Editing a nanobody against riboflavin kinase

The nanobody covers a mixed surface of riboflavin kinase: a loop carrying leucine, aspartate and arginine side chains, an exposed strand edge, a largely hydrophobic patch, and a helix that runs into an acidic loop.

Target sequence: MSQTHYQNQFKDILGSGAWPGTLNVDLYGDNLSNYRGLRVLAGLEEGEGVEGAVPIRIQGFERSGRSFGGATAFKAEISRGGDDWVPCAILIPDLTRHTRTAEVISSSFLREALPCEDGDEVTIRLI

Starting nanobody: EVQLVESGGGLVQPGGSLRLSCAASDYSLSTYVVGWYRQAPGKGREFVAAIDTDGNTGYADSVKGRFTISRDNSKNTVYLQMNSLRAEDTAVYYCAAAGEDDPWLLYWGQGTQVTVSS

Modelled complex:
């Protein structure tokens, strides 16, 4: 995630560089159904996507003899509650194993900005 | 190290069919997410289809309804059945697999050429 090629693309999505790490968010119920719809838009599942969601392509690259894959991003906001929304993006790598866990990036260090710890509930909304 | 070998490419008329194979030696593909990509001359590599470890499949819009990805774990092979081929499908097709703990780091085969020409 800290690779320069990813950071340039993340800057276009987030407005500034991304924190070099992801927040992984386990999903349940309606949130899981919405995430599965984003996977459809990313080309990883068949079914109905999410109305209004705008997929943004992240291109892969090669560096130092290793190949790093592409992904599909969706602009979003994340909150621990109330009116304190932090800009972010949901990332779905082309060959992800995640079917019920969202990888989230932000220009902010989300664990401090929200704040949150493992097991805390957060809310994500597409923008 | 995962080593992937694609096969099954060739020259085919528009409307024809081909089945591509992606086989691995030394490693079981059953625990890998496997995808197909393609690259036409002068263009970037384009996602085509993927199959995950649970059997979920997905496709790029440009190939939905024409291509089918499948997995045969007993042969350690992933297939791409390509039907109703069009000139626009002409490309080198690459198989890719994602590492067990890192979906961002991909292992690639050498590619197999598919040419659709009248």
């Amino acid at each position: 995630m800290s690779q320069t090629h990813y950071q340039n693309q993340f800057k276009d999505i987030l407005g500034s560089g991304a924190w070099p790490g992801t927040l992984n968010v386990d999903l349940y119920g309606d949130n899981l159904s919405n995430y599965r719809g984003l996977r459809v838009l990313a080309g990883l599942e068949e079914g109905e996507g999410v109305e209004g969601a705008v997929p943004i392509r992240i291109q892969g690259f090669e560096r130092s003899g290793r190949s790093f894959g592409g992904a599909t991003a969706f602009k979003a906001e994340i909150s621990r509650g109330g009116d304190d929304w932090v800009p972010c993006a949901i990332l779905i790598p082309d060959l992800t194993r995640h079917t019920r866990t969202a990888e989230v990036i932000s220009s902010s260090f989300l664990r401090e900005a929200l704040p949150c710890e493992d097991g805390d509930e957060v809310t994500i909304r597409l923008i | 190290e995962v080593q992937l070998v694609e096969s099954g490419g060739g020259l085919v008329q528009p409307g024809g069919s081909l089945r591509l194979s992606c086989a691995a030696s030394d490693y079981s593909l059953s625990t890998y997410v496997v995808g197909w990509y393609r690259q036409a001359p002068g263009k970037g590599r384009e996602f085509v289809a993927a199959i995950d470890t649970d059997g979920n499949t997905g496709y790029a819009d440009s190939v939905k309804g024409r291509f089918t990805i499948s997995r045969d774990n007993s042969k350690n092979t992933v297939y791409l059945q390509m039907n109703s081929l069009r000139a626009e499908d002409t490309a080198v097709y690459y198989c890719a697999a994602a590492g067990e703990d890192d979906p961002w780091l991909l292992y690639w085969g050498q590619g197999t050429q598919v040419t659709v020409s009248s």

Residues are numbered sequentially along each chain, not by an antibody scheme. Nothing here is measured in a lab: structures and outcomes alike come from computer prediction.

At the start, the binder's CDR3 follows the target's strand at Ser67 and sets Trp104 into the hydrophobic patch. CDR1 meets the target's Leu95 and Arg97, CDR2 reaches its Arg39 and Gly43, and the framework touches its Asp94. Every edit is made in the binder, and each design is compared with the baseline, the best design up to that point.

Design 1. The edit is Asn56 to Gly, in CDR2, where the asparagine only grazes the target's Arg39 and Thr99. Computed binding goes down, and the baseline stays. The variant has no reliable placement on the target, so its contacts cannot be read. Glycine may loosen the loop, or those faint contacts may matter more than they appear to.

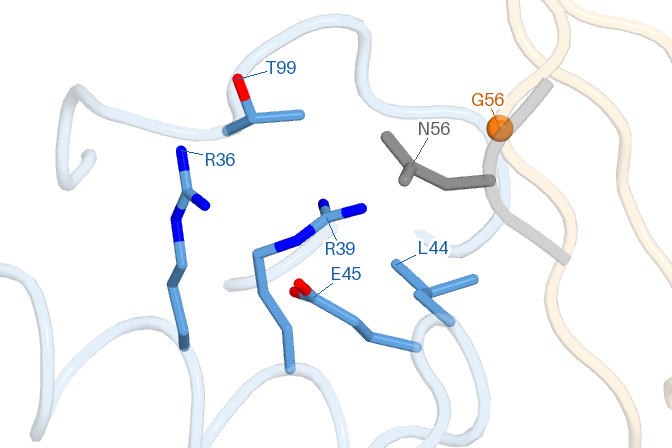
Asn56 to Gly near target Arg39, Glu45 and Thr99, with the old side chain in gray, the new in orange and target residues in blue. Only one of the repeated predictions is pictured each time, with dashes for its possible hydrogen bonds; a bond that most other predictions lack is treated as absent in the text.

Design 2. Gly58 to Arg in CDR2 comes with Pro103 to Val in CDR3. The glycine lightly brushes the target's Gly43, Leu44 and Glu45, while the proline rests against its Pro93 and Thr96. The pair is predicted to be harmful and is dropped. No dependable complex emerges. Arginine may lack room, or CDR3 may miss the rigidity of proline; this design cannot separate the two.

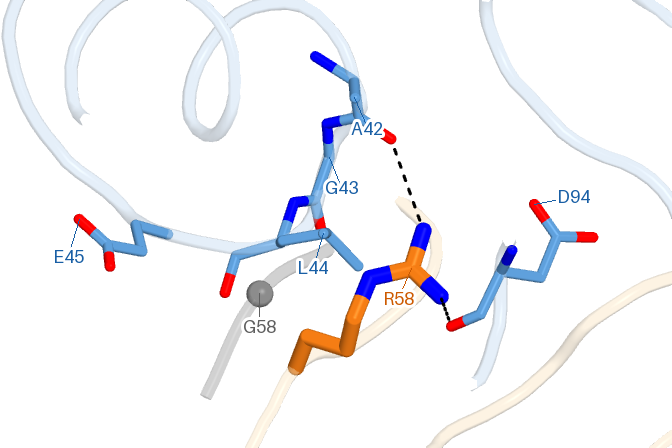
Gly58 to Arg beside target Gly43, Leu44 and Glu45.

Design 3. The edits are Tyr32 to Leu in CDR1 and Ala98 to Ser in CDR3. The tyrosine hardly reaches the target's Arg97, and the alanine sits against its Leu95. This design is predicted to bind more tightly and becomes the baseline. Leu32 makes no lasting contact, while Ser98 keeps the packing and adds a hydrogen bond to the target's Leu95 backbone. A small hydroxyl plausibly suits that spot, though neither edit is tested alone. Elsewhere, binder Asn56 meets target Glu45 and binder Thr57 forms a backbone bond with target Glu46. Binder Tyr37 and Tyr59 lose their bonds to target Asp94 and Gly43, and binder Asp52 comes close to the like-charged Glu45.

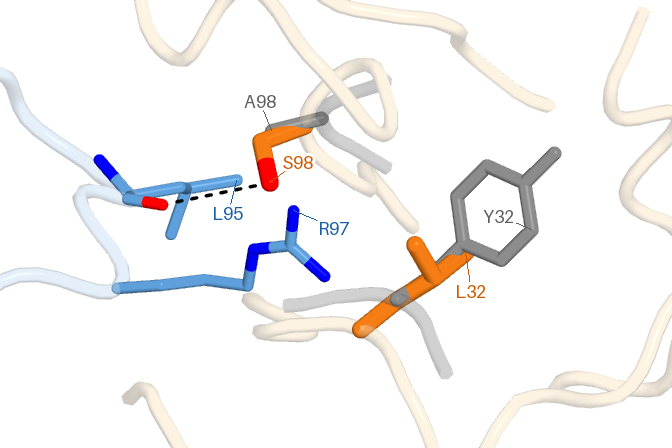
Ala98 to Ser and Tyr32 to Leu, with target Leu95 and Arg97.

Design 4. Thr57 to Arg in CDR2 is paired with Leu105 to Glu in CDR3. The threonine bonds backbone to backbone with target Glu46, and the leucine lies against target Arg66 and Phe68. Computed binding goes up, so both edits are carried forward. Arg57 keeps the backbone bond. Glu105 preserves the packing and adds a salt bridge to Arg66, a likely contributor, although the edits share the credit. The binder's Tyr37 and Tyr59 bonds also return, and its Asp52 no longer sits close to target Glu45.

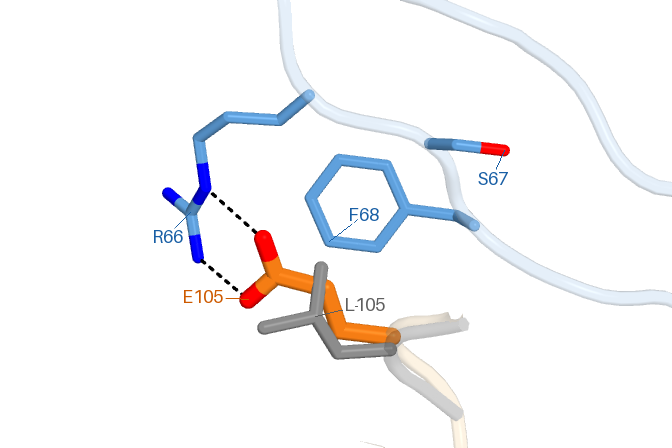
Leu105 to Glu beside target Arg66, Ser67 and Phe68.

Design 5. Two aromatic rings come in, through Val33 to Phe in CDR1 and Arg57 to Phe. The valine nestles against target Leu95 and Arg97, and the arginine holds the backbone bond to target Glu46. The pair is expected to reduce affinity sharply and is set aside. Phe33 touches more of the target, adding Thr96 and Thr99. Phe57 leans on Glu46 without the backbone bond, and binder Tyr59 loses its contact there. A bulky ring may push the surfaces out of register, so more contact need not mean a better fit.

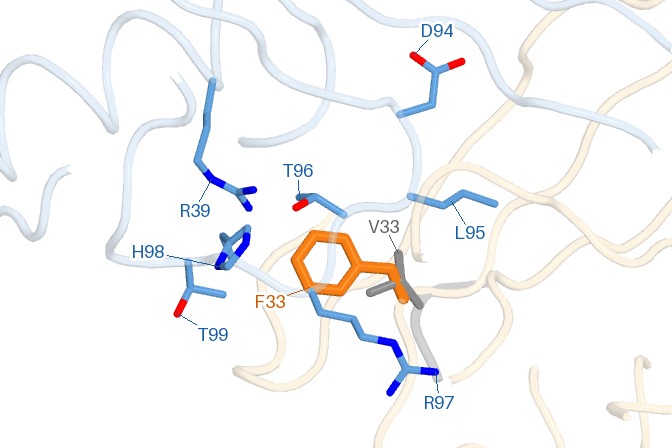
Val33 to Phe against the target loop from Asp94 to Thr99.

Design 6. The edit is Asn56 to Trp, at a residue that now rests against target Glu45. Much weaker binding is predicted, and Asn56 stays. Tryptophan touches the same glutamate, so the contacts do not explain the drop. With both glycine and tryptophan faring worse, a modest polar side chain seems to suit this charged neighborhood.

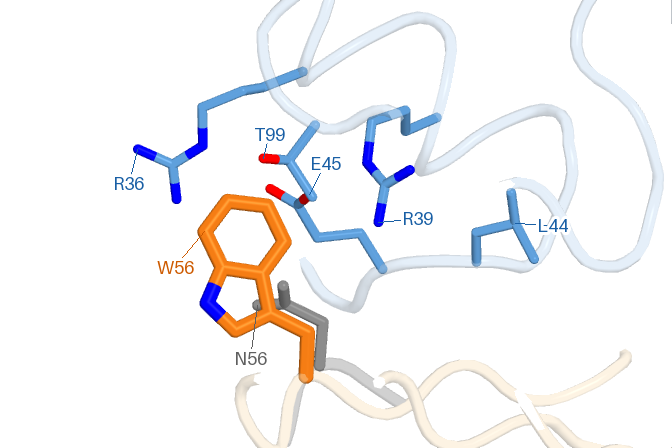
Asn56 to Trp near target Arg39, Leu44 and Glu45.

Design 7. Gly99 to Gln and Glu105 to His both fall in CDR3. The glycine skims target Arg97, while the glutamate contacts target Phe68 and forms the salt bridge with Arg66. Computed binding goes down steeply, and neither edit is kept. The variant's position on the target is uncertain. Histidine cannot supply the negative charge that paired with Arg66, which is a plausible cause, but Gln99 may also contribute.

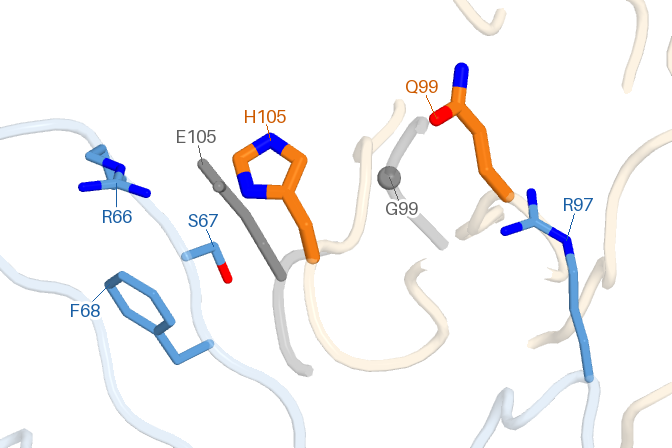
Glu105 to His and Gly99 to Gln, laid onto the baseline's pose, with target Arg66, Phe68 and Arg97.

Design 8. The single edit Gly99 to Tyr replaces the same glycine at the fringe of target Arg97. It is predicted to be helpful and joins the baseline. Residue 99 now hydrogen-bonds to Arg97 through its backbone, while binder Asn56 loses touch with target Glu45. Since the ring is not making the new bond, tyrosine may help by restricting the loop to a favorable shape.

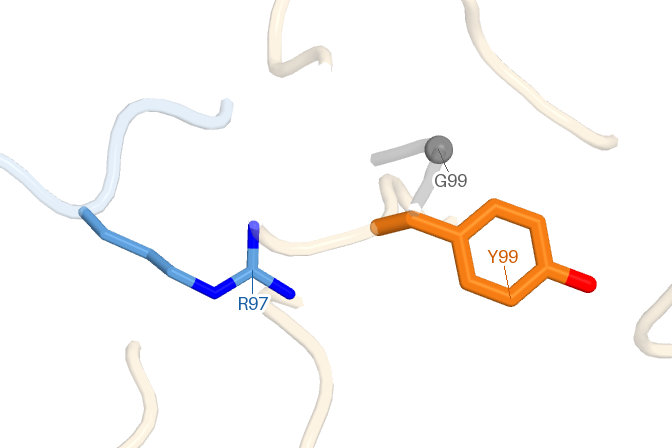
Gly99 to Tyr next to target Arg97.

Design 9. Gly58 to Leu is combined with Ser98 to Lys. The glycine lies just within reach of target Gly43 to Glu45. The serine touches target Leu95, bonds to its backbone, and uses its own backbone to bond to target Arg97. This design is predicted to bind far more weakly and is discarded. It yields no trustworthy arrangement. Both edits enlarge small residues, and lysine also brings positive charge near Arg97, so either could be responsible.

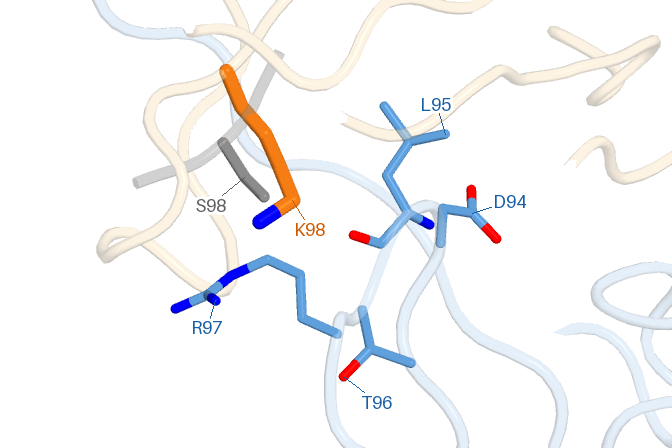
Ser98 to Lys beside target Asp94, Leu95, Thr96 and Arg97.

Design 10. The edits are Val33 to Ile and Arg57 to Thr. The valine contacts target Leu95 and Arg97, and the arginine shares a backbone bond with target Glu46. Together they are predicted to be very harmful, leaving the baseline unchanged. The model cannot place this variant with confidence. Threonine made the same backbone bond earlier, which casts some suspicion on the extra carbon of Ile33, but the cause is not isolated.

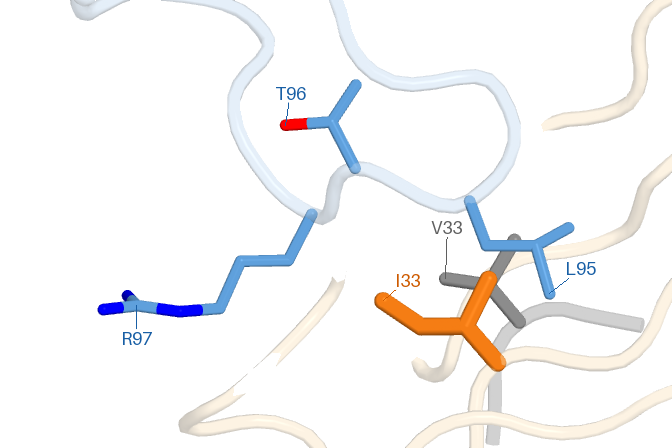
Val33 to Ile beside target Leu95, Thr96 and Arg97.

Design 11. Tyr59 to Ile in CDR2 accompanies Glu105 to Gln. The tyrosine bonds backbone to backbone with target Gly43 and leans on Glu46; the glutamate engages target Arg66 and Phe68. A large loss of affinity is expected, and the pair is not kept. Ile59 scarcely reaches Gly43, and Gln105 trades the salt bridge and packing for a hydrogen bond to Arg66. Two anchors weaken at once, and both may contribute.

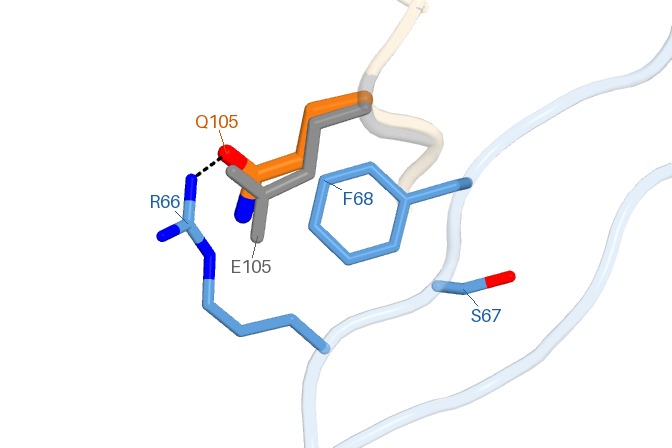
Glu105 to Gln beside target Arg66, Ser67 and Phe68.

Design 12. Tyr59 to Gly removes the ring that rests on target Glu46, at the residue whose backbone bonds to target Gly43. Computed binding goes up, making this the new baseline. Gly59 keeps the Gly43 bond, and binder Arg57 gains a salt bridge with Glu46 and a backbone bond with target Leu44. Removing the ring probably lets CDR2 settle closer, which the branched isoleucine may not allow. The gain comes despite binder Pro103 leaving target Pro93 and binder Trp104 losing a hydrogen bond to target Glu103.

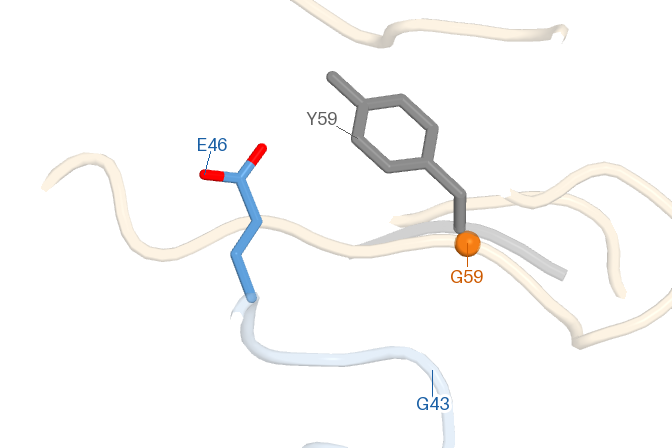
Tyr59 to Gly with target Gly43 and Glu46.

Design 13. The edit is Gly58 to Ser, where the glycine makes only glancing contact with target Gly43, Leu44 and Glu45. Predicted binding falls sharply, so Gly58 stays. No convincing complex is found. This edit stands alone, suggesting that the position needs glycine's lack of bulk or its backbone freedom. That would also fit the paired designs with arginine and leucine here.

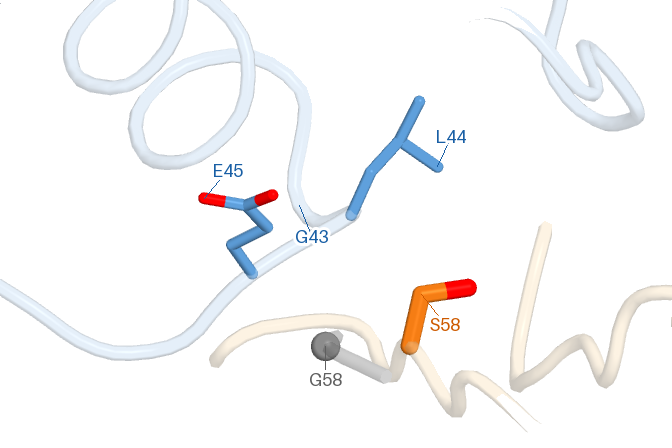
Gly58 to Ser facing target Gly43, Leu44 and Glu45.

Design 14. Arg57 to Tyr replaces a residue with backbone bonds to target Leu44 and Glu46 and a salt bridge to the latter. The edit is predicted to be harmless but no improvement, and Arg57 remains. Tyr57 keeps the Glu46 backbone bond and substitutes packing for the salt bridge. Binder Pro103 regains target Pro93 and Thr96, while binder Thr31 and Ser98 lose their bonds to target Arg97. The charge at 57 thus seems dispensable, and tolerance of a ring here hints that Phe33 was the larger problem in design 5.

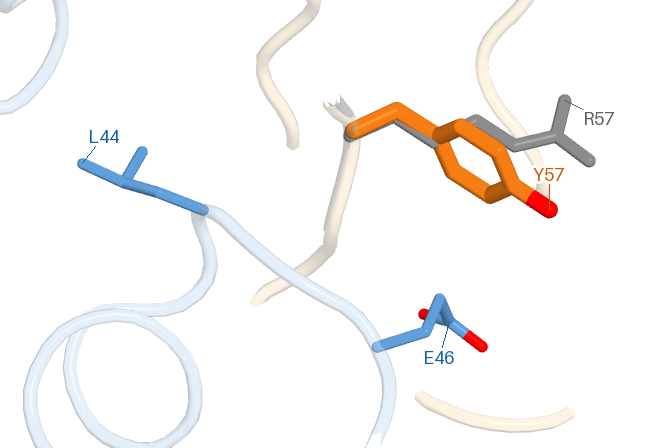
Arg57 to Tyr beside target Leu44 and Glu46.

Design 15. Asp52 to Asn, in CDR2, neutralizes the residue that forms a salt bridge with target Arg39. Computed binding is about the same, and the baseline keeps Asp52. Asn52 instead rests against target Arg97 and hydrogen-bonds to its backbone, which may offset the lost bridge. Binder Pro103 again meets target Pro93 and Thr96, and binder Arg57 loses its bond to target Leu44.

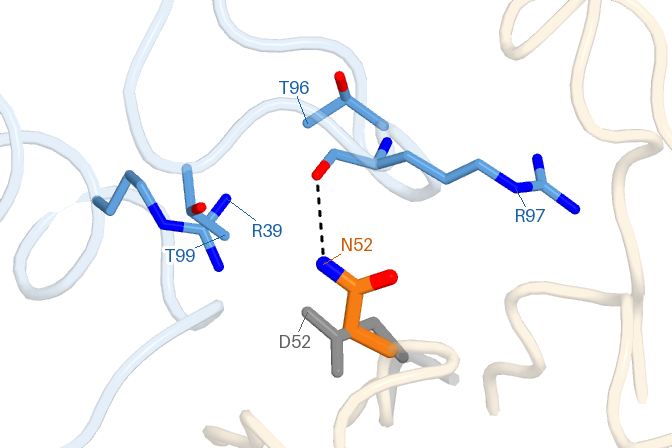
Asp52 to Asn among target Arg39, Thr96, Arg97 and Thr99.

Design 16. Asp52 to Glu lengthens the partner of target Arg39, and Gly58 to Ala adds a methyl group beside target Gly43 to Glu45. The pair is expected to reduce affinity greatly and is not adopted. The prediction offers no reliable binding geometry. Ala58 is the natural suspect given the serine result, though the longer Glu52 may also fit poorly.

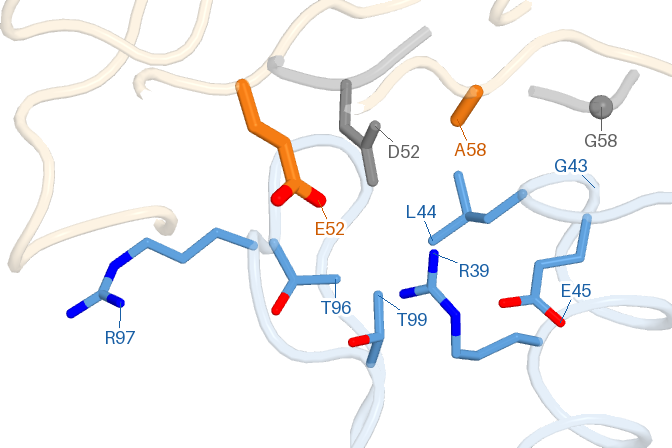
Asp52 to Glu and Gly58 to Ala, with target Arg39, Gly43, Leu44, Glu45 and Arg97.

The best design overall is design 12, which carries Tyr32 to Leu, Thr57 to Arg, Tyr59 to Gly, Ala98 to Ser, Gly99 to Tyr and Leu105 to Glu. It is predicted to bind far more tightly than the start, with a confidently modelled interface.

Final nanobody: EVQLVESGGGLVQPGGSLRLSCAASDYSLSTLVVGWYRQAPGKGREFVAAIDTDGNRGGADSVKGRFTISRDNSKNTVYLQMNSLRAEDTAVYYCAASYEDDPWELYWGQGTQVTVSS

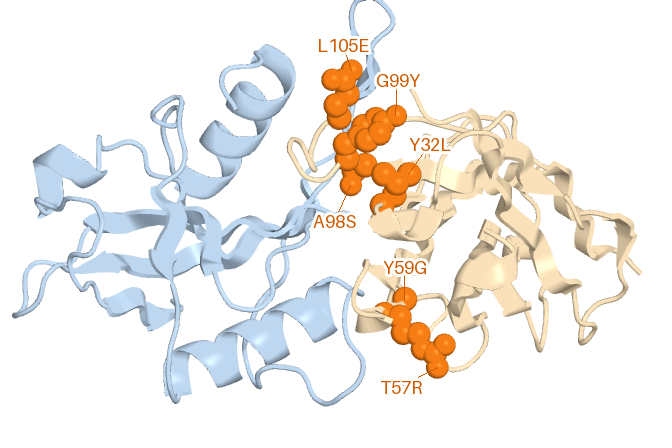
The whole final complex, with the target in pale blue, the binder in pale orange and side chains that differ from the start as orange spheres.

Against this target, the predictions favor a CDR3 that combines packing with well-placed polar groups. Binder Trp104 covers the target's Met1, Tyr6, Ala71, Leu91 and Pro93, while Leu106 and Trp108 bond to target Ser67, and Tyr37 and Phe47 meet target Asp94. These binder residues are never edited, so their importance is inferred from contacts alone. Paired edits point to an acid at binder 105 for target Arg66, a small hydroxyl at 98 for the Leu95 backbone, and a compact valine at 33. At 99, tyrosine is favored over glycine.

In CDR2, the predictions favor close backbone pairing with the target's Gly43 to Glu46 loop, with glycine at binder 58 and 59. Position 57 accepts arginine or tyrosine, 52 accepts aspartate or asparagine, and 56 does best as asparagine. They disfavor any side chain tried at 58 and either extreme of size at 56. Less certainly, they argue against added bulk at 33, lysine at 98, and replacing the glutamate at 105 with a neutral polar residue.